Nanobody designs against a cyanobacterial DUF1822 family protein

The starting design was a 126-residue nanobody (VHH), modelled against a DUF1822 family protein from Cyanophyceae with all three CDRs in contact. All structures and binding effects here were computed, not measured. Numbering is sequential along each chain, without an antibody scheme.

Target: MLVSFSHEQIQLGIKYEPSALVTEHLELCHYQVCGYWDEEDNFYEEITLPSPLSAELAIGAIGVTGKHRWIKLTFDLKADNQDGLNYQEPQKIGELTLTYNENLEFLDENWRLDVSCPLLIAKPQTQD

Starting design: QVQLVESGGGLVQAGDSLRLSCAASGRTSLILAIGWFRQALGKEREFVAVIRIYGGDTYYTDSVKGRFTISRDNAKNTVYLQMNSLKPEDTAVYYCARVLTSNELFWPRAKFYNYWGQGTQVTVSS

Folding the sequences together gives this model.
């Protein structure tokens, strides 16, 4: 039996609880981002994200590229820093953009991560 | 959790066609792409084809271009591999898997896939 999110569940997530979309995404990728290029063109085979990780919708955008309508949701990703002296503020560790078409079908993901953040475990490219 | 199950393998003669199916179940709404790999006896698993679930972009290894077609039926949560003009060197266990990275340059590398299916045997006799 197929158990999957329906179109209606994605609509409800976008409208009422956008952070739930990120939580599901993190569970499917096991809190790991694979194949990441940072701003300095360093390659990381795997970046392990801290858990738990909160997501806050920062930007919601709609647009058109050519004839294709899209919806982009950009989330700030934040983790608790429980070992810090100033221990009340979650630390932003990066962003996740989820892209949907006008039928709310999932098109793409884009990560922007602060790889210098000590809460991330970044595994650089190993020699094969 | 995602589960992928391959089917449609069998014994055929060179020149024949087969269609493999990869049925996805579980939390499938955020799957970016599903790829097919194959493993011949004594060899490493090699990339065959991959399809982006929405948008439909496809990529193939050179040895199957023009003969194999990957497609999807999103209403059935199923990805297909249509294999035409089969050759003995296509003999392998065929696996489907979910891609782990949005970086398409790495989609041919098996290490960037998870939720591997059990495999389906394709045997092409001369």
């Amino acid at each position: 039996m197929l158990v999957s999110f329906s179109h209606e569940q994605i609509q409800l997530g976008i409208k009422y609880e956008p952070s739930a979309l990120v939580t599901e995404h993190l569970e499917l990728c096991h809190y790991q981002v694979c194949g990441y290029w940072d701003e300095e063109d360093n390659f990381y085979e795997e970046i392990t994200l801290p858990s738990p990780l909160s997501a806050e919708l920062a930007i919601g955008a709609i647009g058109v590229t050519g004839k294709h309508r899209w919806i982009k949701l950009t989330f700030d990703l934040k983790a608790d820093n429980q070992d810090g002296l100033n221990y009340q503020e979650p630390q932003k560790i990066g962003e996740l953009t989820l892209t949907y078409n006008e039928n709310l079908e999932f098109l793409d993901e884009n990560w922007r991560l602060d790889v210098s953040c000590p809460l991330l475990i970044a595994k650089p490219q190993t020699q094969d | 959790q995602v589960q992928l199950v391959e089917s449609g393998g069998g014994l055929v003669q060179a020149g024949d066609s087969l269609r493999l199916s990869c049925a996805a179940s579980g939390r499938t709404s955020l799957i970016l792409a599903i790829g097919w790999f194959r493993q011949a006896l004594g060899k490493e698993r090699e990339f065959v084809a991959v399809i982006r679930i929405y948008g439909g972009d496809t990529y193939y290894t050179d040895s199957v271009k023009g003969r194999f077609t990957i497609s999807r039926d999103n209403a059935k949560n199923t990805v297909y591999l249509q294999m035409n003009s089969l050759k003995p060197e296509d003999t392998a266990v065929y696996y489907c898997a979910r891609v782990l990275t949005s970086n398409e340059l790495f989609w041919p590398r098996a290490k960037f896939y998870n939720y591997w299916g059990q495999g389906t045997q394709v045997t092409v006799s001369s």

CDR1 lay against the target's N-terminal segment and the helix bearing E24, H25 and L28. CDR2 met target residues E105 to D108. CDR3 covered target strand residues C34 and F43 and formed salt bridges with E45 and D128. Each design was built on the current lead, initially this one, and substitutions always refer to the binder.

1. With G26→D and F112→L, predicted binding got much worse. G26 in CDR1 had made backbone hydrogen bonds with target V3 and S4, and F112 in CDR3 had packed against target C34. The variant could not be placed reliably, so neither substitution could be singled out.

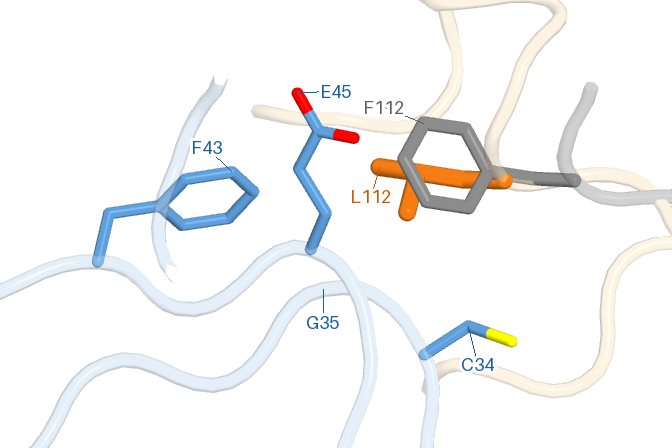
F112→L near target C34, G35, F43 and E45, with the old side chain gray, the new one orange and target residues blue. Here and below, any dashes link polar atoms that lie close in one sampled model; the description keeps to bonds found in a majority of the models.

2. The design with R27→K and L30→Q was predicted to far outperform the current lead, and replaced it. In CDR1, K27 still rested against target E24 but gave up arginine's salt bridges to E24 and E27 and its backbone bond to V3. L30 had only packed against the target, whereas Q30 stayed against target H25 and F106 and hydrogen-bonded to H25, Y100 and the L21 backbone. Binder S29 also gained a bond to E24. Glutamine's amide probably suited this partly polar pocket, although the substitutions were not tested separately.

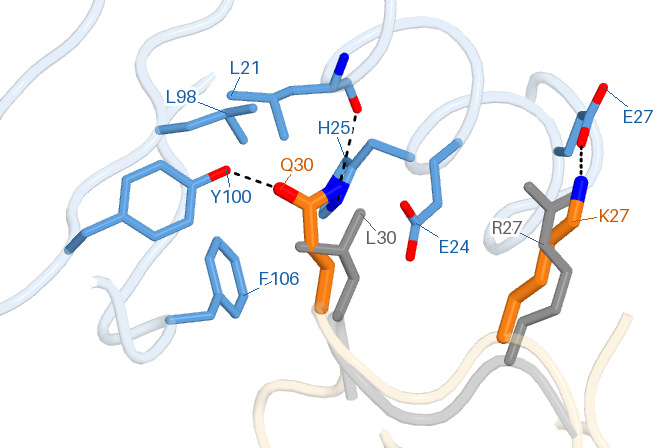
L30→Q and R27→K with target L21, E24, H25, E27, Y100 and F106.

3. Swapped into the current lead, I31→L and R52→Q severely impaired predicted binding. Position 31 in CDR1 only grazed target F106 with either side chain, and Q52 in CDR2 kept arginine's hydrogen bond to the target L107 backbone. These contacts did not explain the drop, though losing a positive charge near acidic target D108 may have mattered.

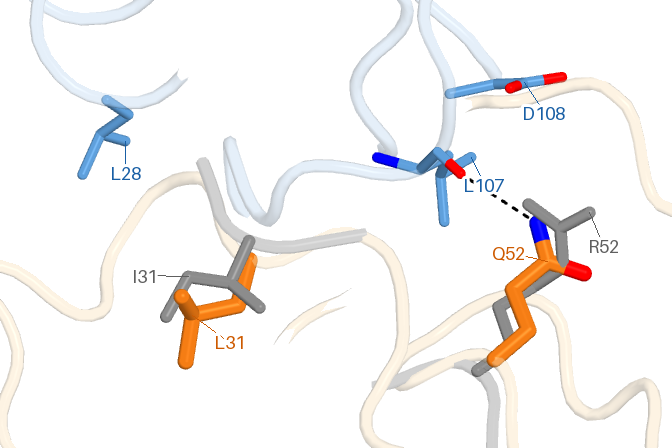
R52→Q and I31→L with target L28, L107 and D108.

4. A design carrying Q30→G and F106→L was expected to bind much more weakly than the current lead. Glycine lost all of Q30's hydrogen bonds, while L106 in CDR3 kept the contact with target F43 and added G35. The nanobody shifted, separating K27 and S29 from target E24, and Y115 from target L28. Emptying the pocket around Q30 was the likelier cause.

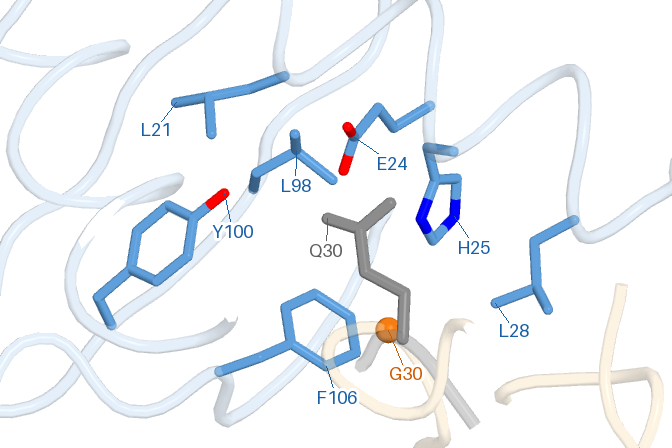
Q30→G with target L21, E24, H25, L28, Y100 and F106.

5. Versus the current lead, I31→V with K111→Y bound far worse in the model. I31 had hardly touched the target, but K111 in CDR3 had formed a salt bridge with target E45, which neutral tyrosine cannot do. That loss was a plausible cause, but no dependable pose emerged to support it.

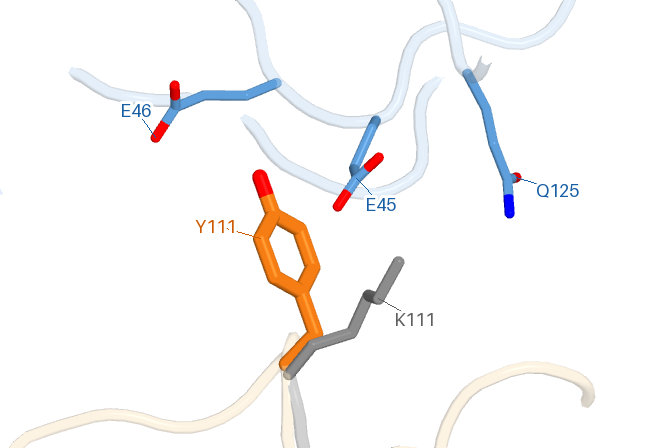
K111→Y laid onto the lead's pose, near target E45, E46 and Q125.

6. For S29→Y and I31→G, computed binding fell sharply. S29 had hydrogen-bonded to target E24, and I31 had brushed target F106. The new complex was too uncertain to read. A bulky ring may have fitted poorly in serine's place, or glycine may have loosened CDR1.

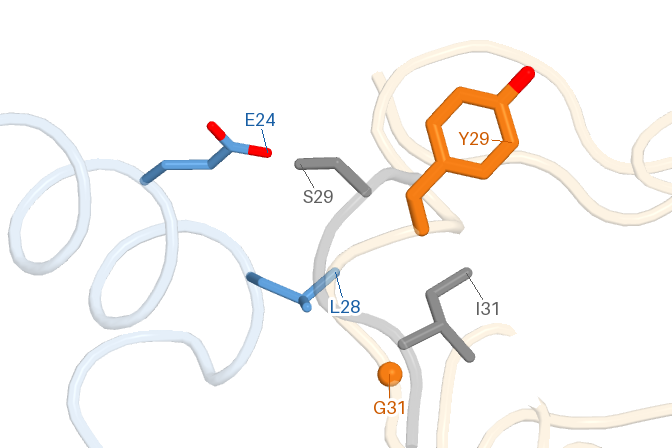
S29→Y and I31→G laid onto the lead's pose, near target E24 and L28.

7. The T101→H and K111→G design fell far short of the current lead in predicted binding. T101 in CDR3 had packed against target C34 and hydrogen-bonded to its backbone. Histidine may have been awkward so close to that strand, and glycine removed K111's charge beside target E45. No reliable placement was found.

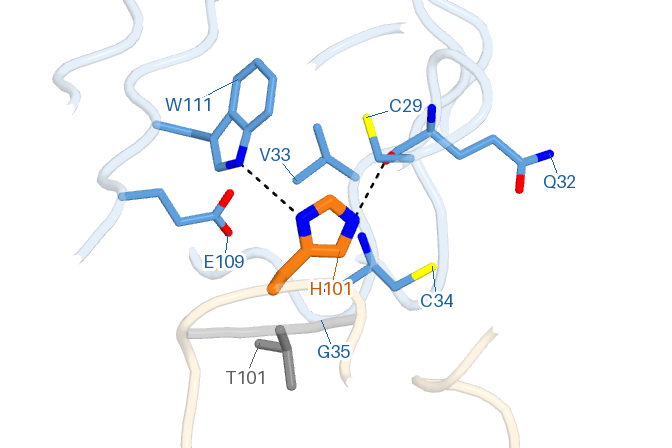
T101→H with target C29, Q32, V33, C34, G35 and E109.

8. Introducing R52→L and F106→I greatly weakened modelled binding. R52 had bonded to the target L107 backbone, something a leucine side chain cannot do. Binder F106 had rested on target F43, and β-branched isoleucine may have fitted differently there. The variant's position was unresolved, so both explanations stayed tentative.

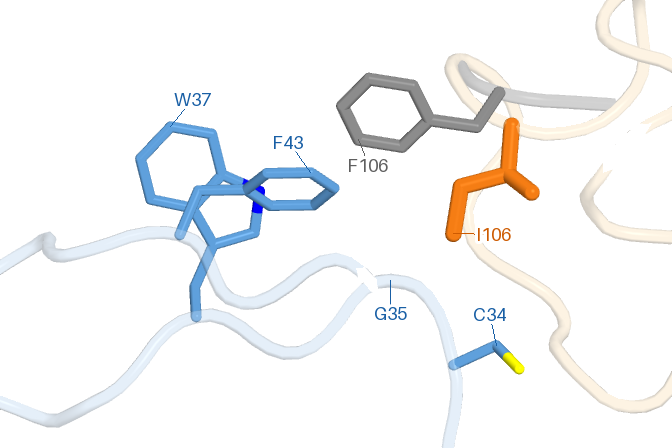
F106→I laid onto the lead's pose, near target C34, G35, W37 and F43.

9. With K27→R and Y115→R, the nanobody was predicted to bind much more weakly than the current lead. R27 traded packing on target E24 for a salt bridge with E27. At the end of CDR3, Y115 had packed on target L28 and hydrogen-bonded to H30, whereas R115 bonded only to the E27 backbone. Binder Y54 gained contact with target F106. The new contacts apparently did not make up for those lost along the helix.

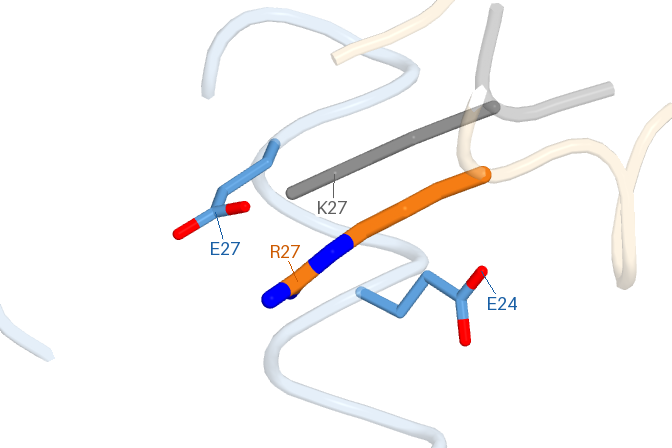
K27→R with target E24 and E27.

10. Against the current lead, Q30→G with T101→S was expected to bind far worse. Glycine again removed the amide that reached target L21, H25 and Y100. Serine kept threonine's hydroxyl but lacked its methyl group beside target C34. The pose was uncertain, but a second large drop with G30 suggested that Q30 mattered.

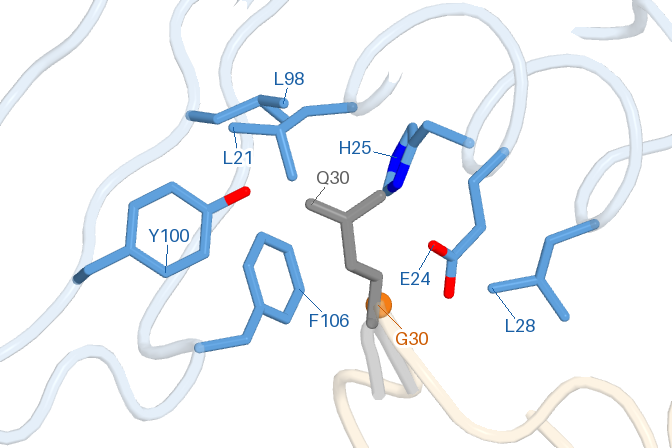
Q30→G laid onto the lead's pose, near target L21, H25, Y100 and F106.

11. When L32→V and R52→L were combined, predicted binding got much worse. L32 in CDR1 had packed on target F106, which the shorter valine might not reach, and L52 again had no side-chain donor for the target L107 backbone. The model gave no trustworthy arrangement in which to check either idea.

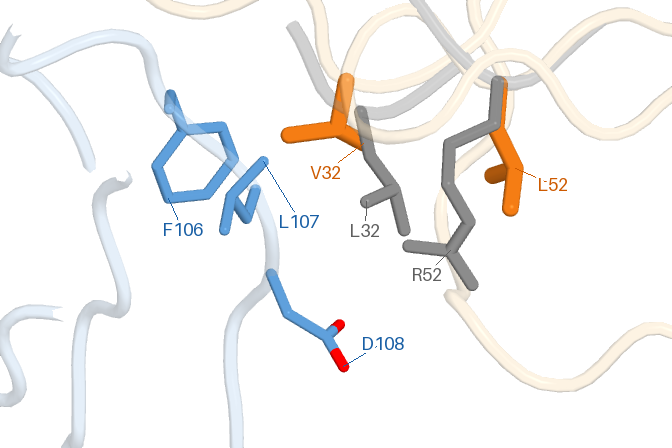
L32→V and R52→L laid onto the lead's pose, near target F106, L107 and D108.

12. The design with Y54→N and L100→Q outperformed the current lead in the calculation, and both substitutions were carried forward. In CDR2, Y54 had leaned on target E105, whereas N54 packed on target F106 and bonded to its backbone. In CDR3, Q100 kept leucine's contact with target C34, added C29, and bonded to the C29 and Q32 backbones. Binder F112 also reached target G35. Either amide, or both, may have helped by satisfying exposed backbone groups.

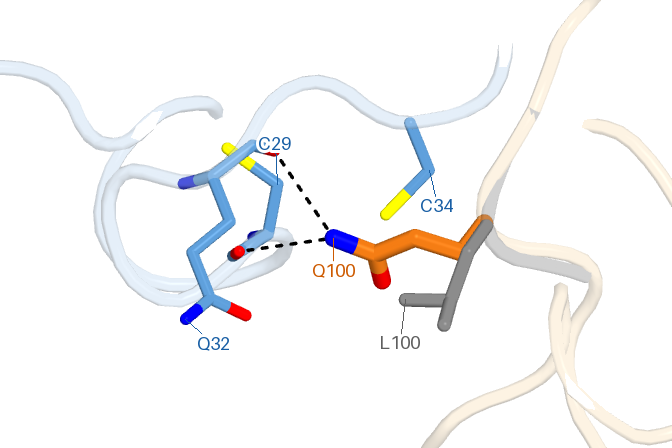
L100→Q with target C29, Q32 and C34.

13. Swapped into the current lead, F106→L and Y115→H boosted predicted binding, giving a new lead. L106 touched target G35 as well as F43. H115 kept tyrosine's bond to the target L28 backbone and its packing on H30, but lost the L28 packing and the bonds to E27 and H30. Binder R98 took over from N114 in bonding to the L28 backbone, and N54 moved its packing from target F106 to E105. The contacts did not clearly explain the gain, but L106 appeared acceptable, pointing further to G30 as the problem in design 4.

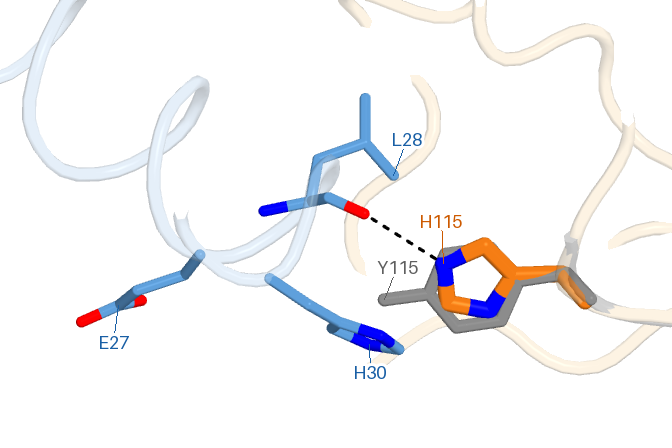
Y115→H with target E27, L28 and H30.

14. The S29→D and R98→F design was modelled as a much weaker binder than the current lead. S29 had touched target I10 and bonded to E24, which would tend to repel aspartate. R98 in CDR3 had packed on target L28 and bonded to its backbone, a bond phenylalanine's ring cannot supply. Without a credible pose, these remained inferences.

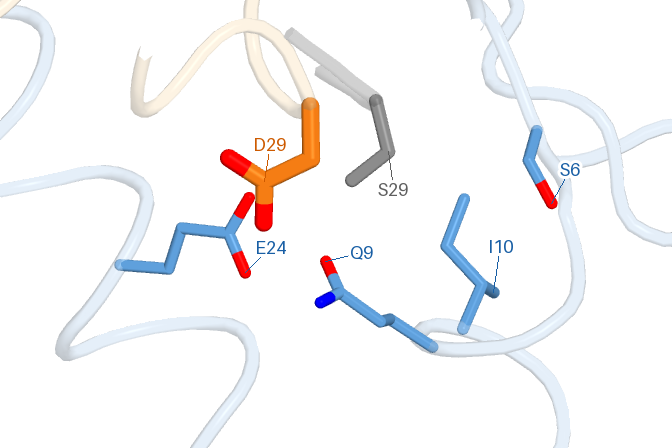
S29→D laid onto the lead's pose, near target S6, Q9, I10 and E24.

15. Versus the current lead, S102→P with R109→K was predicted to bind about equally well, and was not kept. In CDR3, P102 still packed on target E109 but lost serine's bond to its backbone. K109 made no lasting contact where arginine had paired with target D128. Binder N114 regained its bond to the target L28 backbone, so the lost contacts were perhaps minor or offset.

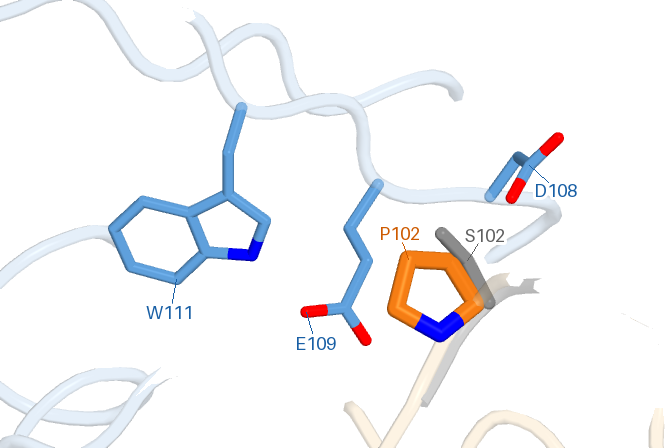
S102→P with target D108, E109 and W111.

16. With G26→D and T28→R, computed binding dropped steeply. In CDR1, G26 no longer had a steady target contact, while T28 had packed on target F5. Arginine may have crowded that spot, or the loop may have needed glycine's flexibility. The variant could not be positioned with confidence.

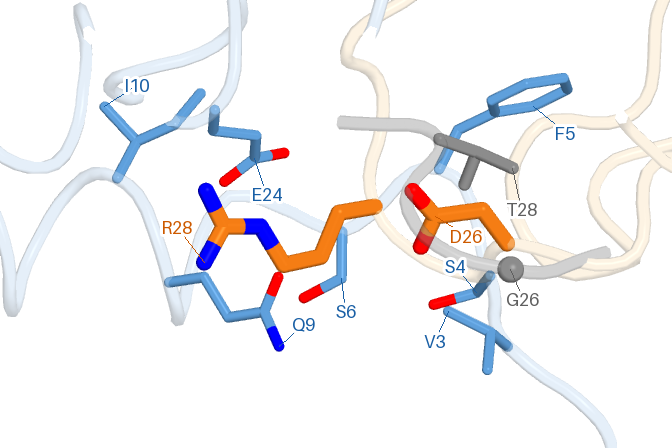
T28→R and G26→D laid onto the lead's pose, near target V3, S4, F5, I10 and E24.

Design 13 was the best overall, with a confidently modelled interface and far better predicted binding than the start. It carried R27→K, L30→Q, Y54→N, L100→Q, F106→L and Y115→H.

Final design: QVQLVESGGGLVQAGDSLRLSCAASGKTSQILAIGWFRQALGKEREFVAVIRINGGDTYYTDSVKGRFTISRDNAKNTVYLQMNSLKPEDTAVYYCARVQTSNELLWPRAKFYNHWGQGTQVTVSS

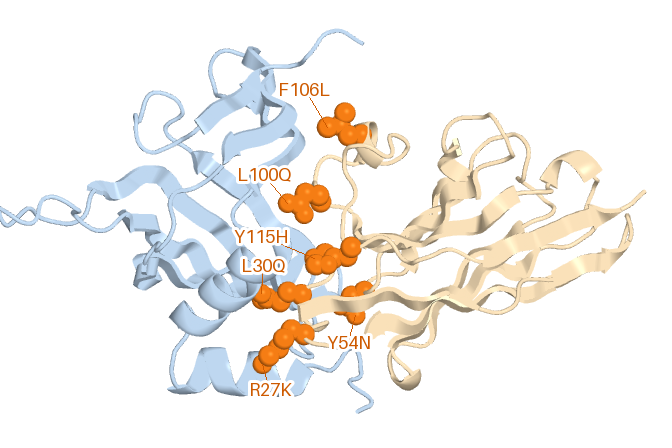
The final complex, with the target pale blue, the binder pale orange and side chains that differ from the start as orange spheres.

The predictions favored a binder that combined close packing with well-placed hydrogen bonds, though paired substitutions left each residue's share uncertain. In CDR1, that meant glutamine at 30 for the pocket formed by target L21, H25, Y100 and F106, lysine at 27 and a small hydroxyl at 29 beside target E24, and leucine at 32 against target F106. Target backbone groups were met by R52 and N54 in CDR2 and by R98, Q100 and T101 in CDR3. Leucine at 106 suited target G35 and F43, F112 covered C34, histidine at 115 fitted between L28 and H30, and a positive charge at 111 faced E45 and D128. Positions 102 and 109 looked more tolerant.

The predictions argued against glycine at 30, aspartate at 26, a bulky or acidic residue at 29, and replacing I31, R52, T101 or K111 with the residues tried. They also disfavored arginines at 27 and 115 together, despite the added salt bridge.